Engineer: What is the target, and where does the binder sit?

Analyst: It is an acylphosphatase from Bacteroidota, or possibly one domain of it. The binder, a nanobody, covers a mostly helical patch bordered by loops. Every structure and binding effect discussed here is a computer prediction, not a measurement.

Engineer: The target sequence is: MKTVRLIIKGKVQGVFYRATAKDVADLTGVKGWVKNLPDNNVEITATATEETLQKFINWCKQGPPKARVDDVIVEELDLEEFNGFRIIR

The starting nanobody, numbered straight along its chain, is: EVQLVESGGGLVQAGGSLRLFCAASGFRVSDHPIAWLRQAPGKRREWVALILNPVTDMYADSVKDRFTISRDNAKNTVSLQMNSLKPEDTAIYFCARLFRGRLSLWGQGTQVTVSS

Predicted structure:
Amino acid sequence: MKTVRLIIKGKVQGVFYRATAKDVADLTGVKGWVKNLPDNNVEITATATEETLQKFINWCKQGPPKARVDDVIVEELDLEEFNGFRIIR
Amino acid sequence: EVQLVESGGGLVQAGGSLRLFCAASGFRVSDHPIAWLRQAPGKRREWVALILNPVTDMYADSVKDRFTISRDNAKNTVSLQMNSLKPEDTAIYFCARLFRGRLSLWGQGTQVTVSS
């Protein structure tokens, strides 16, 4: 189990990014949260197995159909447990 | 009318293969993540495979390297190729659309039975 922080840069707000990320996370067992940032980017904190995280990150690089993802910055954090995956403000 | 219809199930011996199909109407399969799930008797429904747009596919550990999900945009279908089938793969298989925070819109399912 690992915890990562992701910063998703691009046209990623107002395109169902957070809602789709939650759908994927809930289905596949990724725990954590997602929020919009004031700079129009999206921030995710995610805890899962290393394999599941890599696949989740790969999806984050693509995003939902209407998103344009320019970059995903990945930072490993100390392990943190979460109860489910939440959209926060 | 928005609809998903599963097909292709049947009885197969262990080690065999089957291909399942999920036909969509009322929306385009290219516009939404599509999942396959299954439910064995007395067990809760579990996800099996997920195809995202653009093409990223994910699999449950129990089926990894044996199952392949794919999408045919021209036919508006998603399929699940199941190889090296085991008795524990016996279940009703459902397809579902991930939409706005929910697994939604699946049909009646298709039965897969794997005999030893």

The first round tries p.Asn53Gln + p.Leu98Trp. What happens?

Analyst: Predicted binding is reduced. In the starting design, CDR3's Leu98 rests against target Asp23, Val24 and Leu27, while CDR2's Asn53 grazes target Gly63. The variant has no reliable placement. Tryptophan may be too bulky for the leucine's space, but either swap could be responsible.

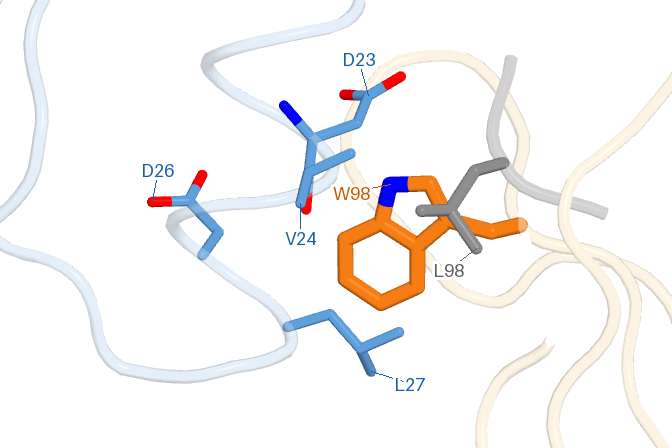
The p.Leu98Trp swap by target Asp23, Val24, Asp26 and Leu27, with the old side chain gray, the new one orange and target residues blue. Here and below, any dashes link polar atoms that lie close in one sampled model; the discussion ignores those that don't recur across predictions.

Engineer: What about p.Thr56Asn + p.Ser104Glu?

Analyst: Predicted binding is improved, and this becomes the incumbent. Thr56 in CDR2 has no lasting target contact, whereas asparagine brushes target Lys55, Asn58 and Trp59. Position 104 in CDR3 stays unengaged with either residue. The amide may suit that partly polar surface, though neither swap is tested alone.

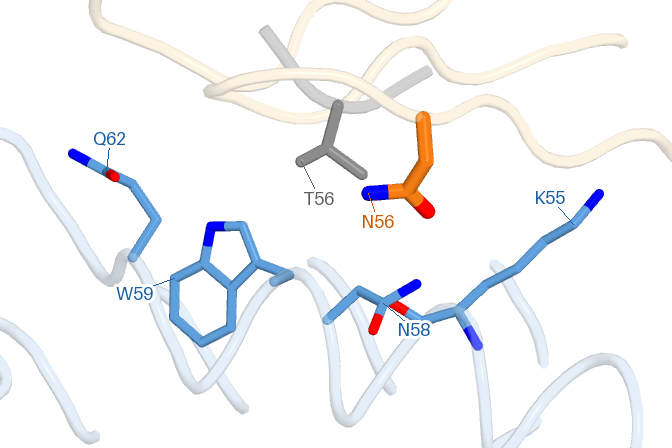
The p.Thr56Asn swap with target Lys55, Asn58, Trp59 and Gln62.

Engineer: How does p.Arg102Phe fare?

Analyst: It reduces predicted binding. Arg102 in CDR3 hydrogen-bonds through its backbone to target Asp23, which phenylalanine only skims. Since the lost bond belongs to the main chain, the ring probably disturbs how the loop sits.

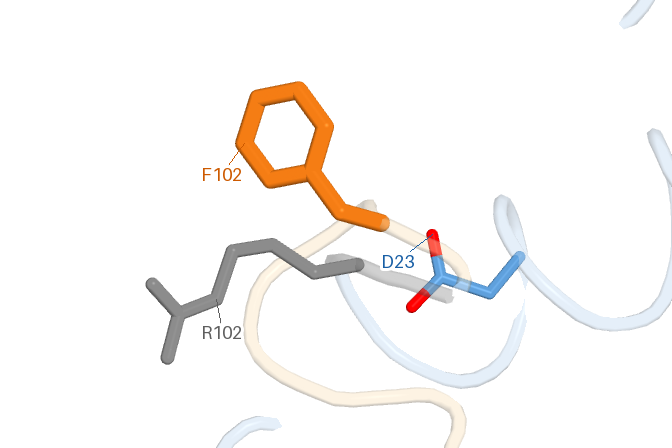
The p.Arg102Phe swap beside target Asp23.

Engineer: And p.His32Tyr, in CDR1?

Analyst: Predicted binding is improved, so the tyrosine is kept. Both rings lie against target Pro65, and elsewhere the binder's Asn56 gains a hydrogen bond to target Asn58. Aromatic faces pair well with proline, and the larger ring may make the better partner.

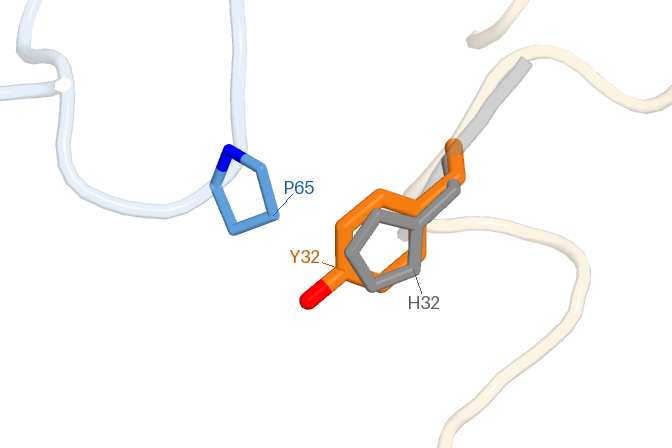
The p.His32Tyr swap next to target Pro65.

Engineer: What does p.Tyr32Pro + p.Leu103Val do?

Analyst: Predicted binding is sharply reduced. Proline gives up the tyrosine's contact with target Pro65, and valine loses the faint touch that CDR3's Leu103 has on target Leu27. The binder's Pro33, Asn56 and Met58 also lose contacts with target Val24, Asn58 and Thr52, respectively. Both replacements are smaller and may simply fall short.

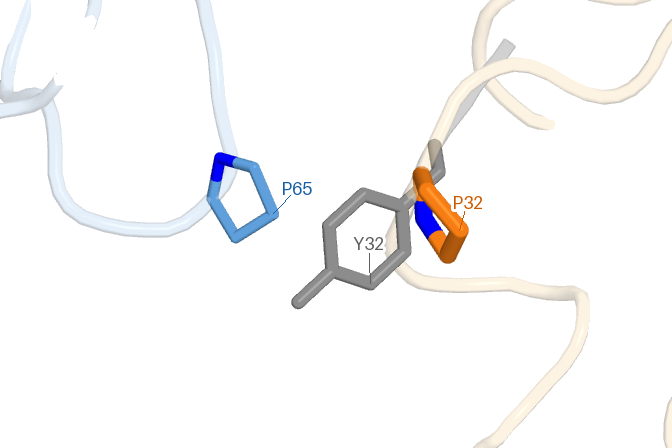
The p.Tyr32Pro swap and target Pro65.

Engineer: What comes of p.Gly101Pro, in CDR3?

Analyst: A large reduction in predicted binding. The glycine's backbone hydrogen-bonds to target Asp23; proline, which has no amide hydrogen to donate, merely grazes target Phe16. The binder's Arg100 gains a salt bridge to Asp23, but its Pro33 and Leu98 leave target Val24, and its Asn56 loses the bond to target Asn58.

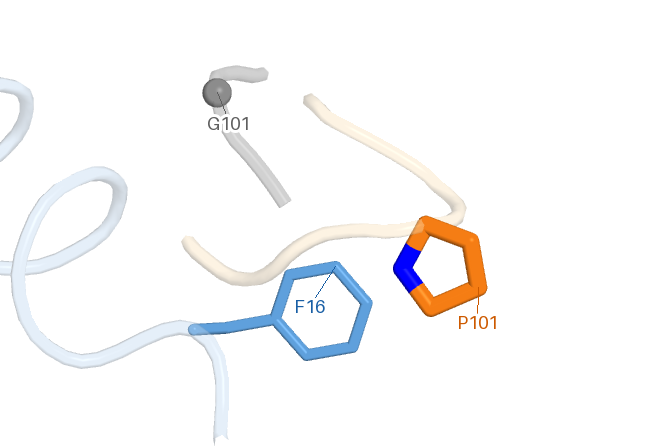
The p.Gly101Pro swap near target Phe16, with the old binder overlaid on the new pose.

Engineer: Next is p.Asn56Arg + p.Phe99Tyr.

Analyst: Predicted binding is greatly reduced. The incumbent's Asn56 leans on target Lys55 and bonds to target Asn58. Its Phe99, in CDR3, nestles against target Phe16 and Pro64, with a backbone bond to Asp23. The variant cannot be docked with confidence. Arginine might repel the lysine, or tyrosine's hydroxyl might intrude on a nonpolar contact.

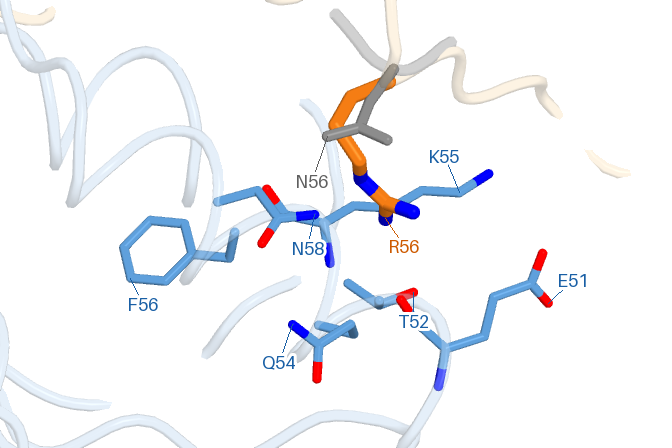
The p.Asn56Arg swap overlaid on the earlier pose, with target Glu51, Thr52, Gln54, Lys55, Phe56 and Asn58.

Engineer: How about p.Gly101Val?

Analyst: Here predicted binding is heavily reduced. Valine loses the glycine's bond to target Asp23 and makes no stable contact instead. The binder's Pro33, Asn56 and Arg100 also let go of target Val24, Asn58 and Phe16. Valine does have an amide hydrogen, so space or backbone shape is the likelier problem.

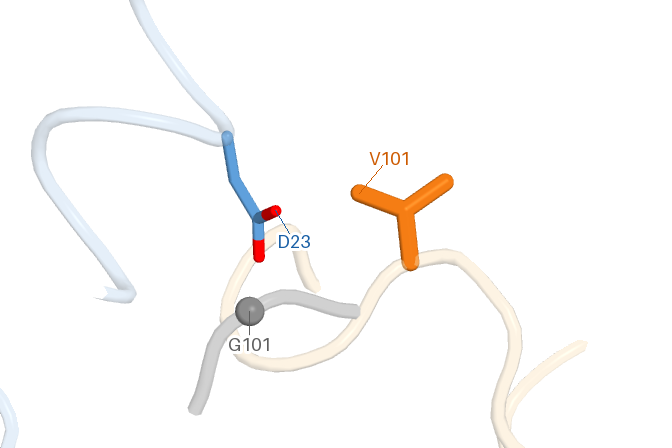
The p.Gly101Val swap and target Asp23, with the old binder overlaid on the new pose.

Engineer: And p.Gly101Ser + p.Leu103Ile?

Analyst: The pair reduces predicted binding steeply. Serine keeps the backbone bond to target Asp23, and isoleucine brushes target Leu27 as leucine does. The binder's Pro33 gains target Thr20, but its Asn56 parts from target Lys55 and Asn58, and its Met58 from target Thr52. Even a small side chain at 101 may shift the nanobody, although isoleucine could contribute.

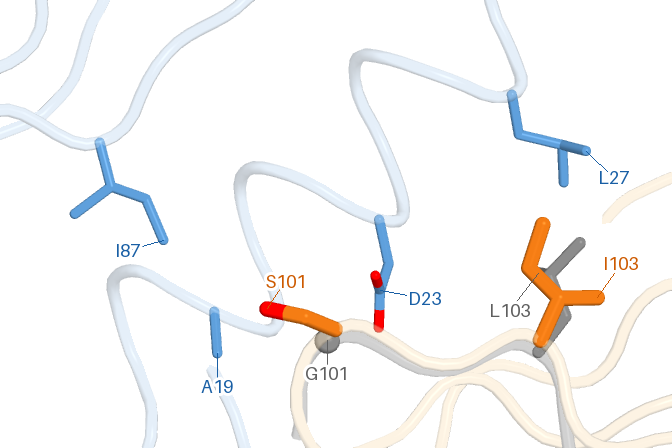
The p.Gly101Ser + p.Leu103Ile swaps with target Ala19, Asp23, Leu27 and Ile87.

Engineer: What is the effect of p.Asn53Phe?

Analyst: Predicted binding is much reduced. In the incumbent, Asn53 now hydrogen-bonds to target Trp59 and the backbone of target Gly63. Phenylalanine can do neither and just rests on target Gln62, while the binder's Asn56 loses its bond to target Asn58. Packing seems a poor substitute for polar contacts here.

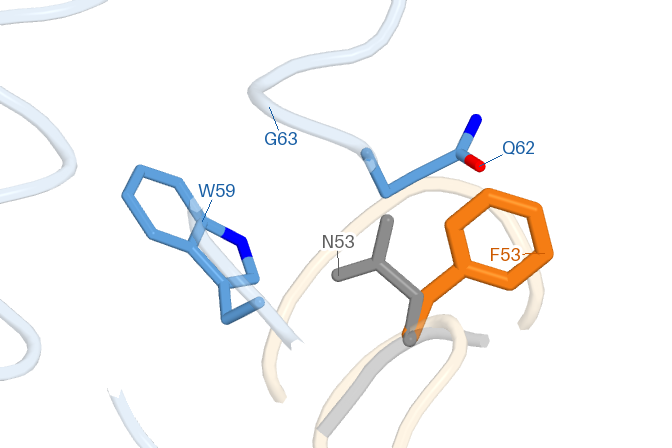
The p.Asn53Phe swap among target Trp59, Gln62 and Gly63.

Engineer: Then comes p.Asp57Tyr + p.Arg102Lys.

Analyst: Predicted binding is strongly reduced. Yet both backbone bonds survive, from CDR2's position 57 to target Lys55 and from position 102 to target Asp23. Only the bond between binder Asn56 and target Asn58 disappears, so the contacts explain little of the drop.

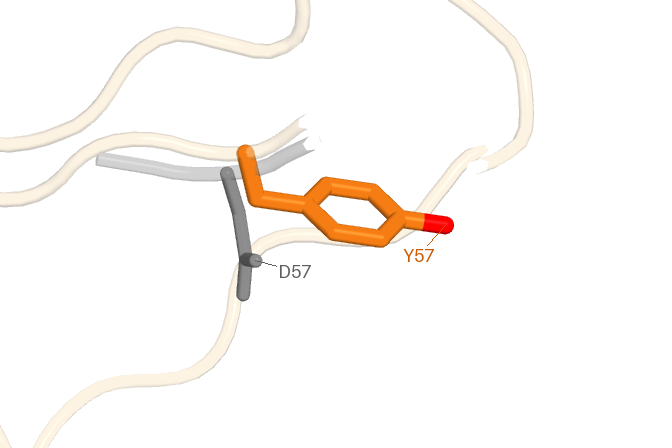
The p.Asp57Tyr swap, with no target residue close enough to draw.

Engineer: How does p.Leu52Ile do, in CDR2?

Analyst: It reduces predicted binding by a wide margin. Leucine spans target Val24, Lys55 and Trp59, whereas isoleucine reaches only Trp59. The two are equally large and similarly oily, which suggests that shape matters: branching nearer the backbone apparently leaves this spot poorly filled.

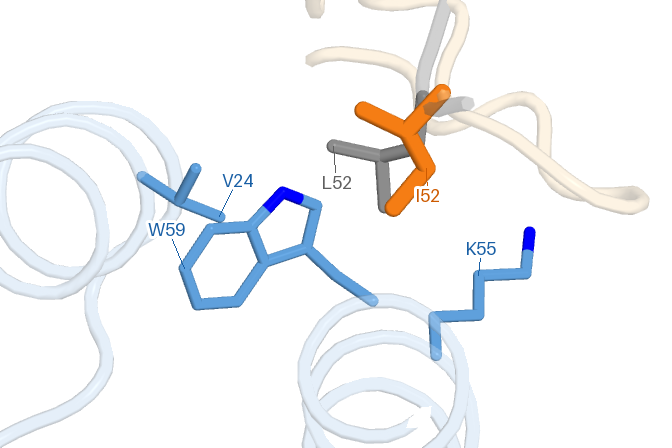
The p.Leu52Ile swap with target Val24, Lys55 and Trp59.

Engineer: What about p.Pro54Glu + p.Arg102Thr?

Analyst: Predicted binding is improved, and both swaps join the incumbent. In CDR2, glutamate abandons the proline's contact with target Gln62, but neighboring Asn53 gains hydrogen bonds to Gln62 and the backbone of target Asn58. Threonine keeps the backbone bond to target Asp23. Removing proline may free CDR2 to settle differently, though the credit cannot be divided. Binder Asn56 again loses its bond to target Asn58, so that bond looks dispensable.

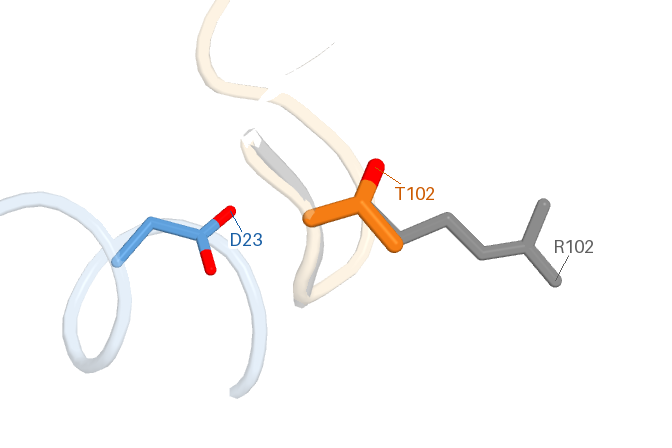
The p.Arg102Thr swap beside target Asp23.

Engineer: What follows from p.Phe99Leu?

Analyst: Predicted binding is severely reduced. Leucine loses the ring's contacts with target Phe16 and Pro64 and its backbone bond to Asp23, which it now only skims. The binder's Pro33 leaves target Trp59, and its Arg100 loses a backbone bond to target Thr20. The flat ring seems to brace CDR3 in a way leucine cannot.

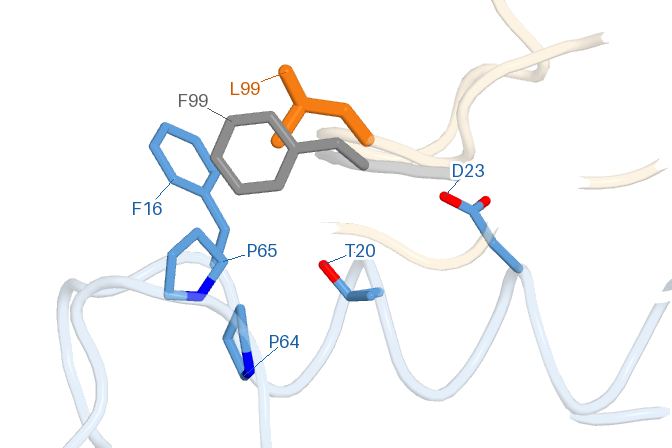
The p.Phe99Leu swap amid target Phe16, Thr20, Asp23, Pro64 and Pro65.

Engineer: And p.Val55Asp, in the binder's CDR2?

Analyst: It improves predicted binding and is carried forward. Neither valine nor aspartate makes lasting contact with the target, so the contacts offer no explanation. An effect on loop shape or overall charge is only a guess.

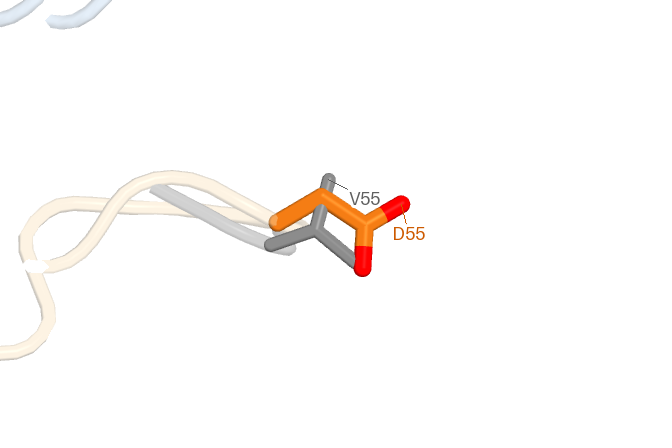
The p.Val55Asp swap, with no target residue near enough to show.

Engineer: How does p.Asp31Ile + p.Arg100Met turn out?

Analyst: Predicted binding is reduced. CDR1's position 31 still meets target Pro65, and methionine still meets target Phe16, but arginine's backbone bond to target Thr20 is gone. The binder's Phe99 slides from target Pro64 to Pro65, and its Asn53 adds packing against target Gln62. A displaced CDR3 is plausible, with neither swap isolated.

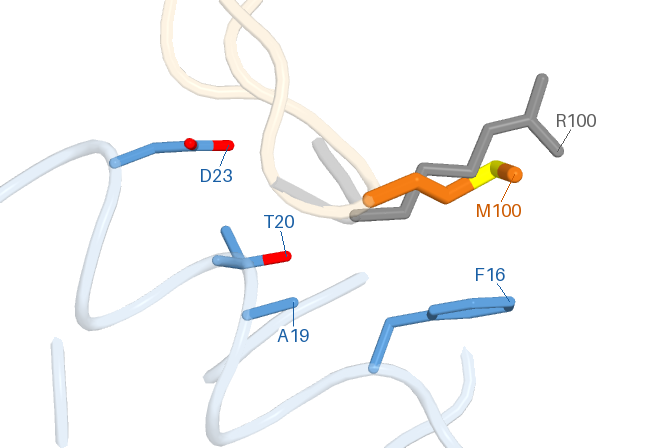
The p.Arg100Met swap with target Phe16, Ala19, Thr20 and Asp23.

Engineer: What about p.Leu50Phe + p.Asn53Val?

Analyst: Predicted binding is drastically reduced. In the incumbent's CDR2, Leu50 sits against target Leu27, and Asn53 bonds to target Asn58 and Gln62. No dependable arrangement emerges for the variant. Valine's side chain cannot hydrogen-bond and phenylalanine may crowd Leu27; either could be enough.

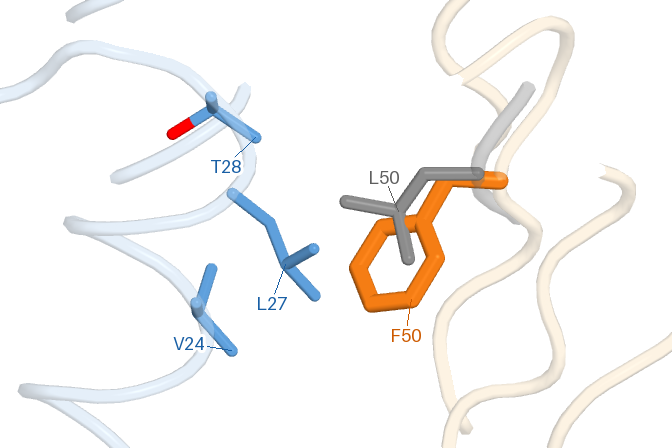
The p.Leu50Phe swap by target Val24, Leu27 and Thr28.

Engineer: And p.Asn53Trp + p.Phe99Gln?

Analyst: This greatly reduces predicted binding. It replaces both the amide that bonds to target Asn58 and Gln62 and the ring that lies on target Phe16 and Pro64, and the variant's position is left uncertain. A bulky ring in a polar spot and a polar group in a nonpolar one may each be a mismatch.

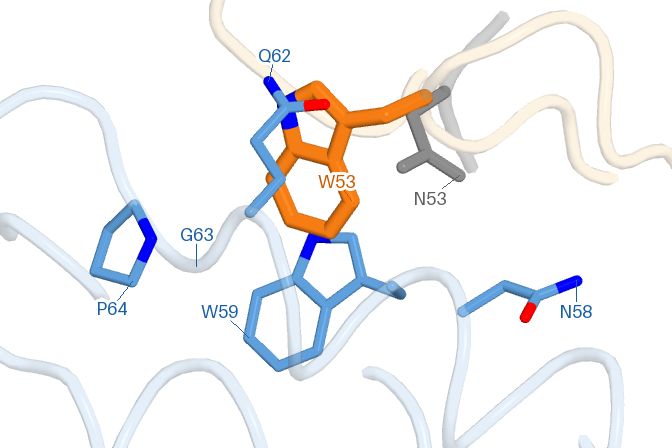
The p.Asn53Trp swap overlaid on the earlier pose, with target Asn58, Trp59, Gln62, Gly63 and Pro64.

Engineer: What does p.Arg100Phe do?

Analyst: Predicted binding is reduced substantially. Phenylalanine keeps contact with target Phe16 but, like methionine, lacks the backbone bond to target Thr20. Binder Phe99 and Met58 leave target Pro64 and Thr52, and framework Trp47 loses its bond to the backbone of target Leu27. Arginine's long, charged side chain may hold the loop in a way neither nonpolar replacement does.

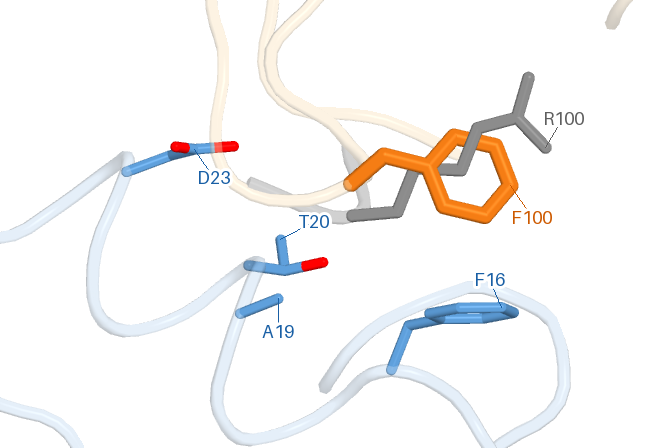
The p.Arg100Phe swap with target Phe16, Ala19, Thr20 and Asp23.

Engineer: Which design is best overall?

Analyst: The incumbent carrying p.His32Tyr + p.Pro54Glu + p.Val55Asp + p.Thr56Asn + p.Arg102Thr + p.Ser104Glu. Its predicted binding is greatly improved over the start, and its interface is modelled with confidence.

Its sequence is: EVQLVESGGGLVQAGGSLRLFCAASGFRVSDYPIAWLRQAPGKRREWVALILNEDNDMYADSVKDRFTISRDNAKNTVSLQMNSLKPEDTAIYFCARLFRGTLELWGQGTQVTVSS

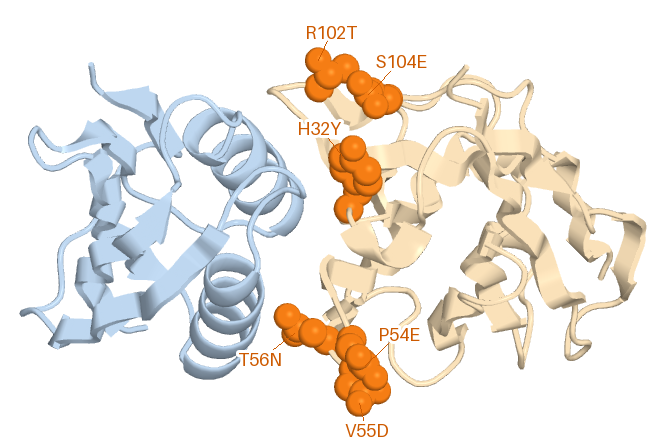
The whole final complex, with the target pale blue, the binder pale orange and side chains that differ from the start as orange spheres.

Engineer: So what does this target want from a binder?

Analyst: The predictions favor a CDR3 that offers its backbone to target Asp23, through positions 99, 101 and 102, and to target Thr20, through position 100. They prefer phenylalanine at 99, against target Phe16 and Pro64, with arginine at 100 and glycine at 101. Threonine is accommodated at 102.

The nonpolar middle of the site, target Val24, Leu27 and Trp59, is covered by the binder's Pro33, Trp47, Leu50, Leu52 and Leu98, with its Met58 on target Thr28, Thr52 and Lys55. Leucine's shape at 52 is specifically favored, while the evidence at 50 and 98 comes only from paired swaps. At the edges, the predictions favor tyrosine at 32 against target Pro65 and a small hydrogen-bonding amide at 53 facing target Asn58 and Gln62. Binder Asn56 and Asp57 bond to target Lys55, and aspartate at binder position 55 is favored without an evident contact.

They disfavor side chains at 101, loss of the ring at 99, isoleucine at 52, and phenylalanine at 53, 100 or 102. Added hydrophobic bulk is best avoided wherever it costs the hydrogen bonds that position the loops.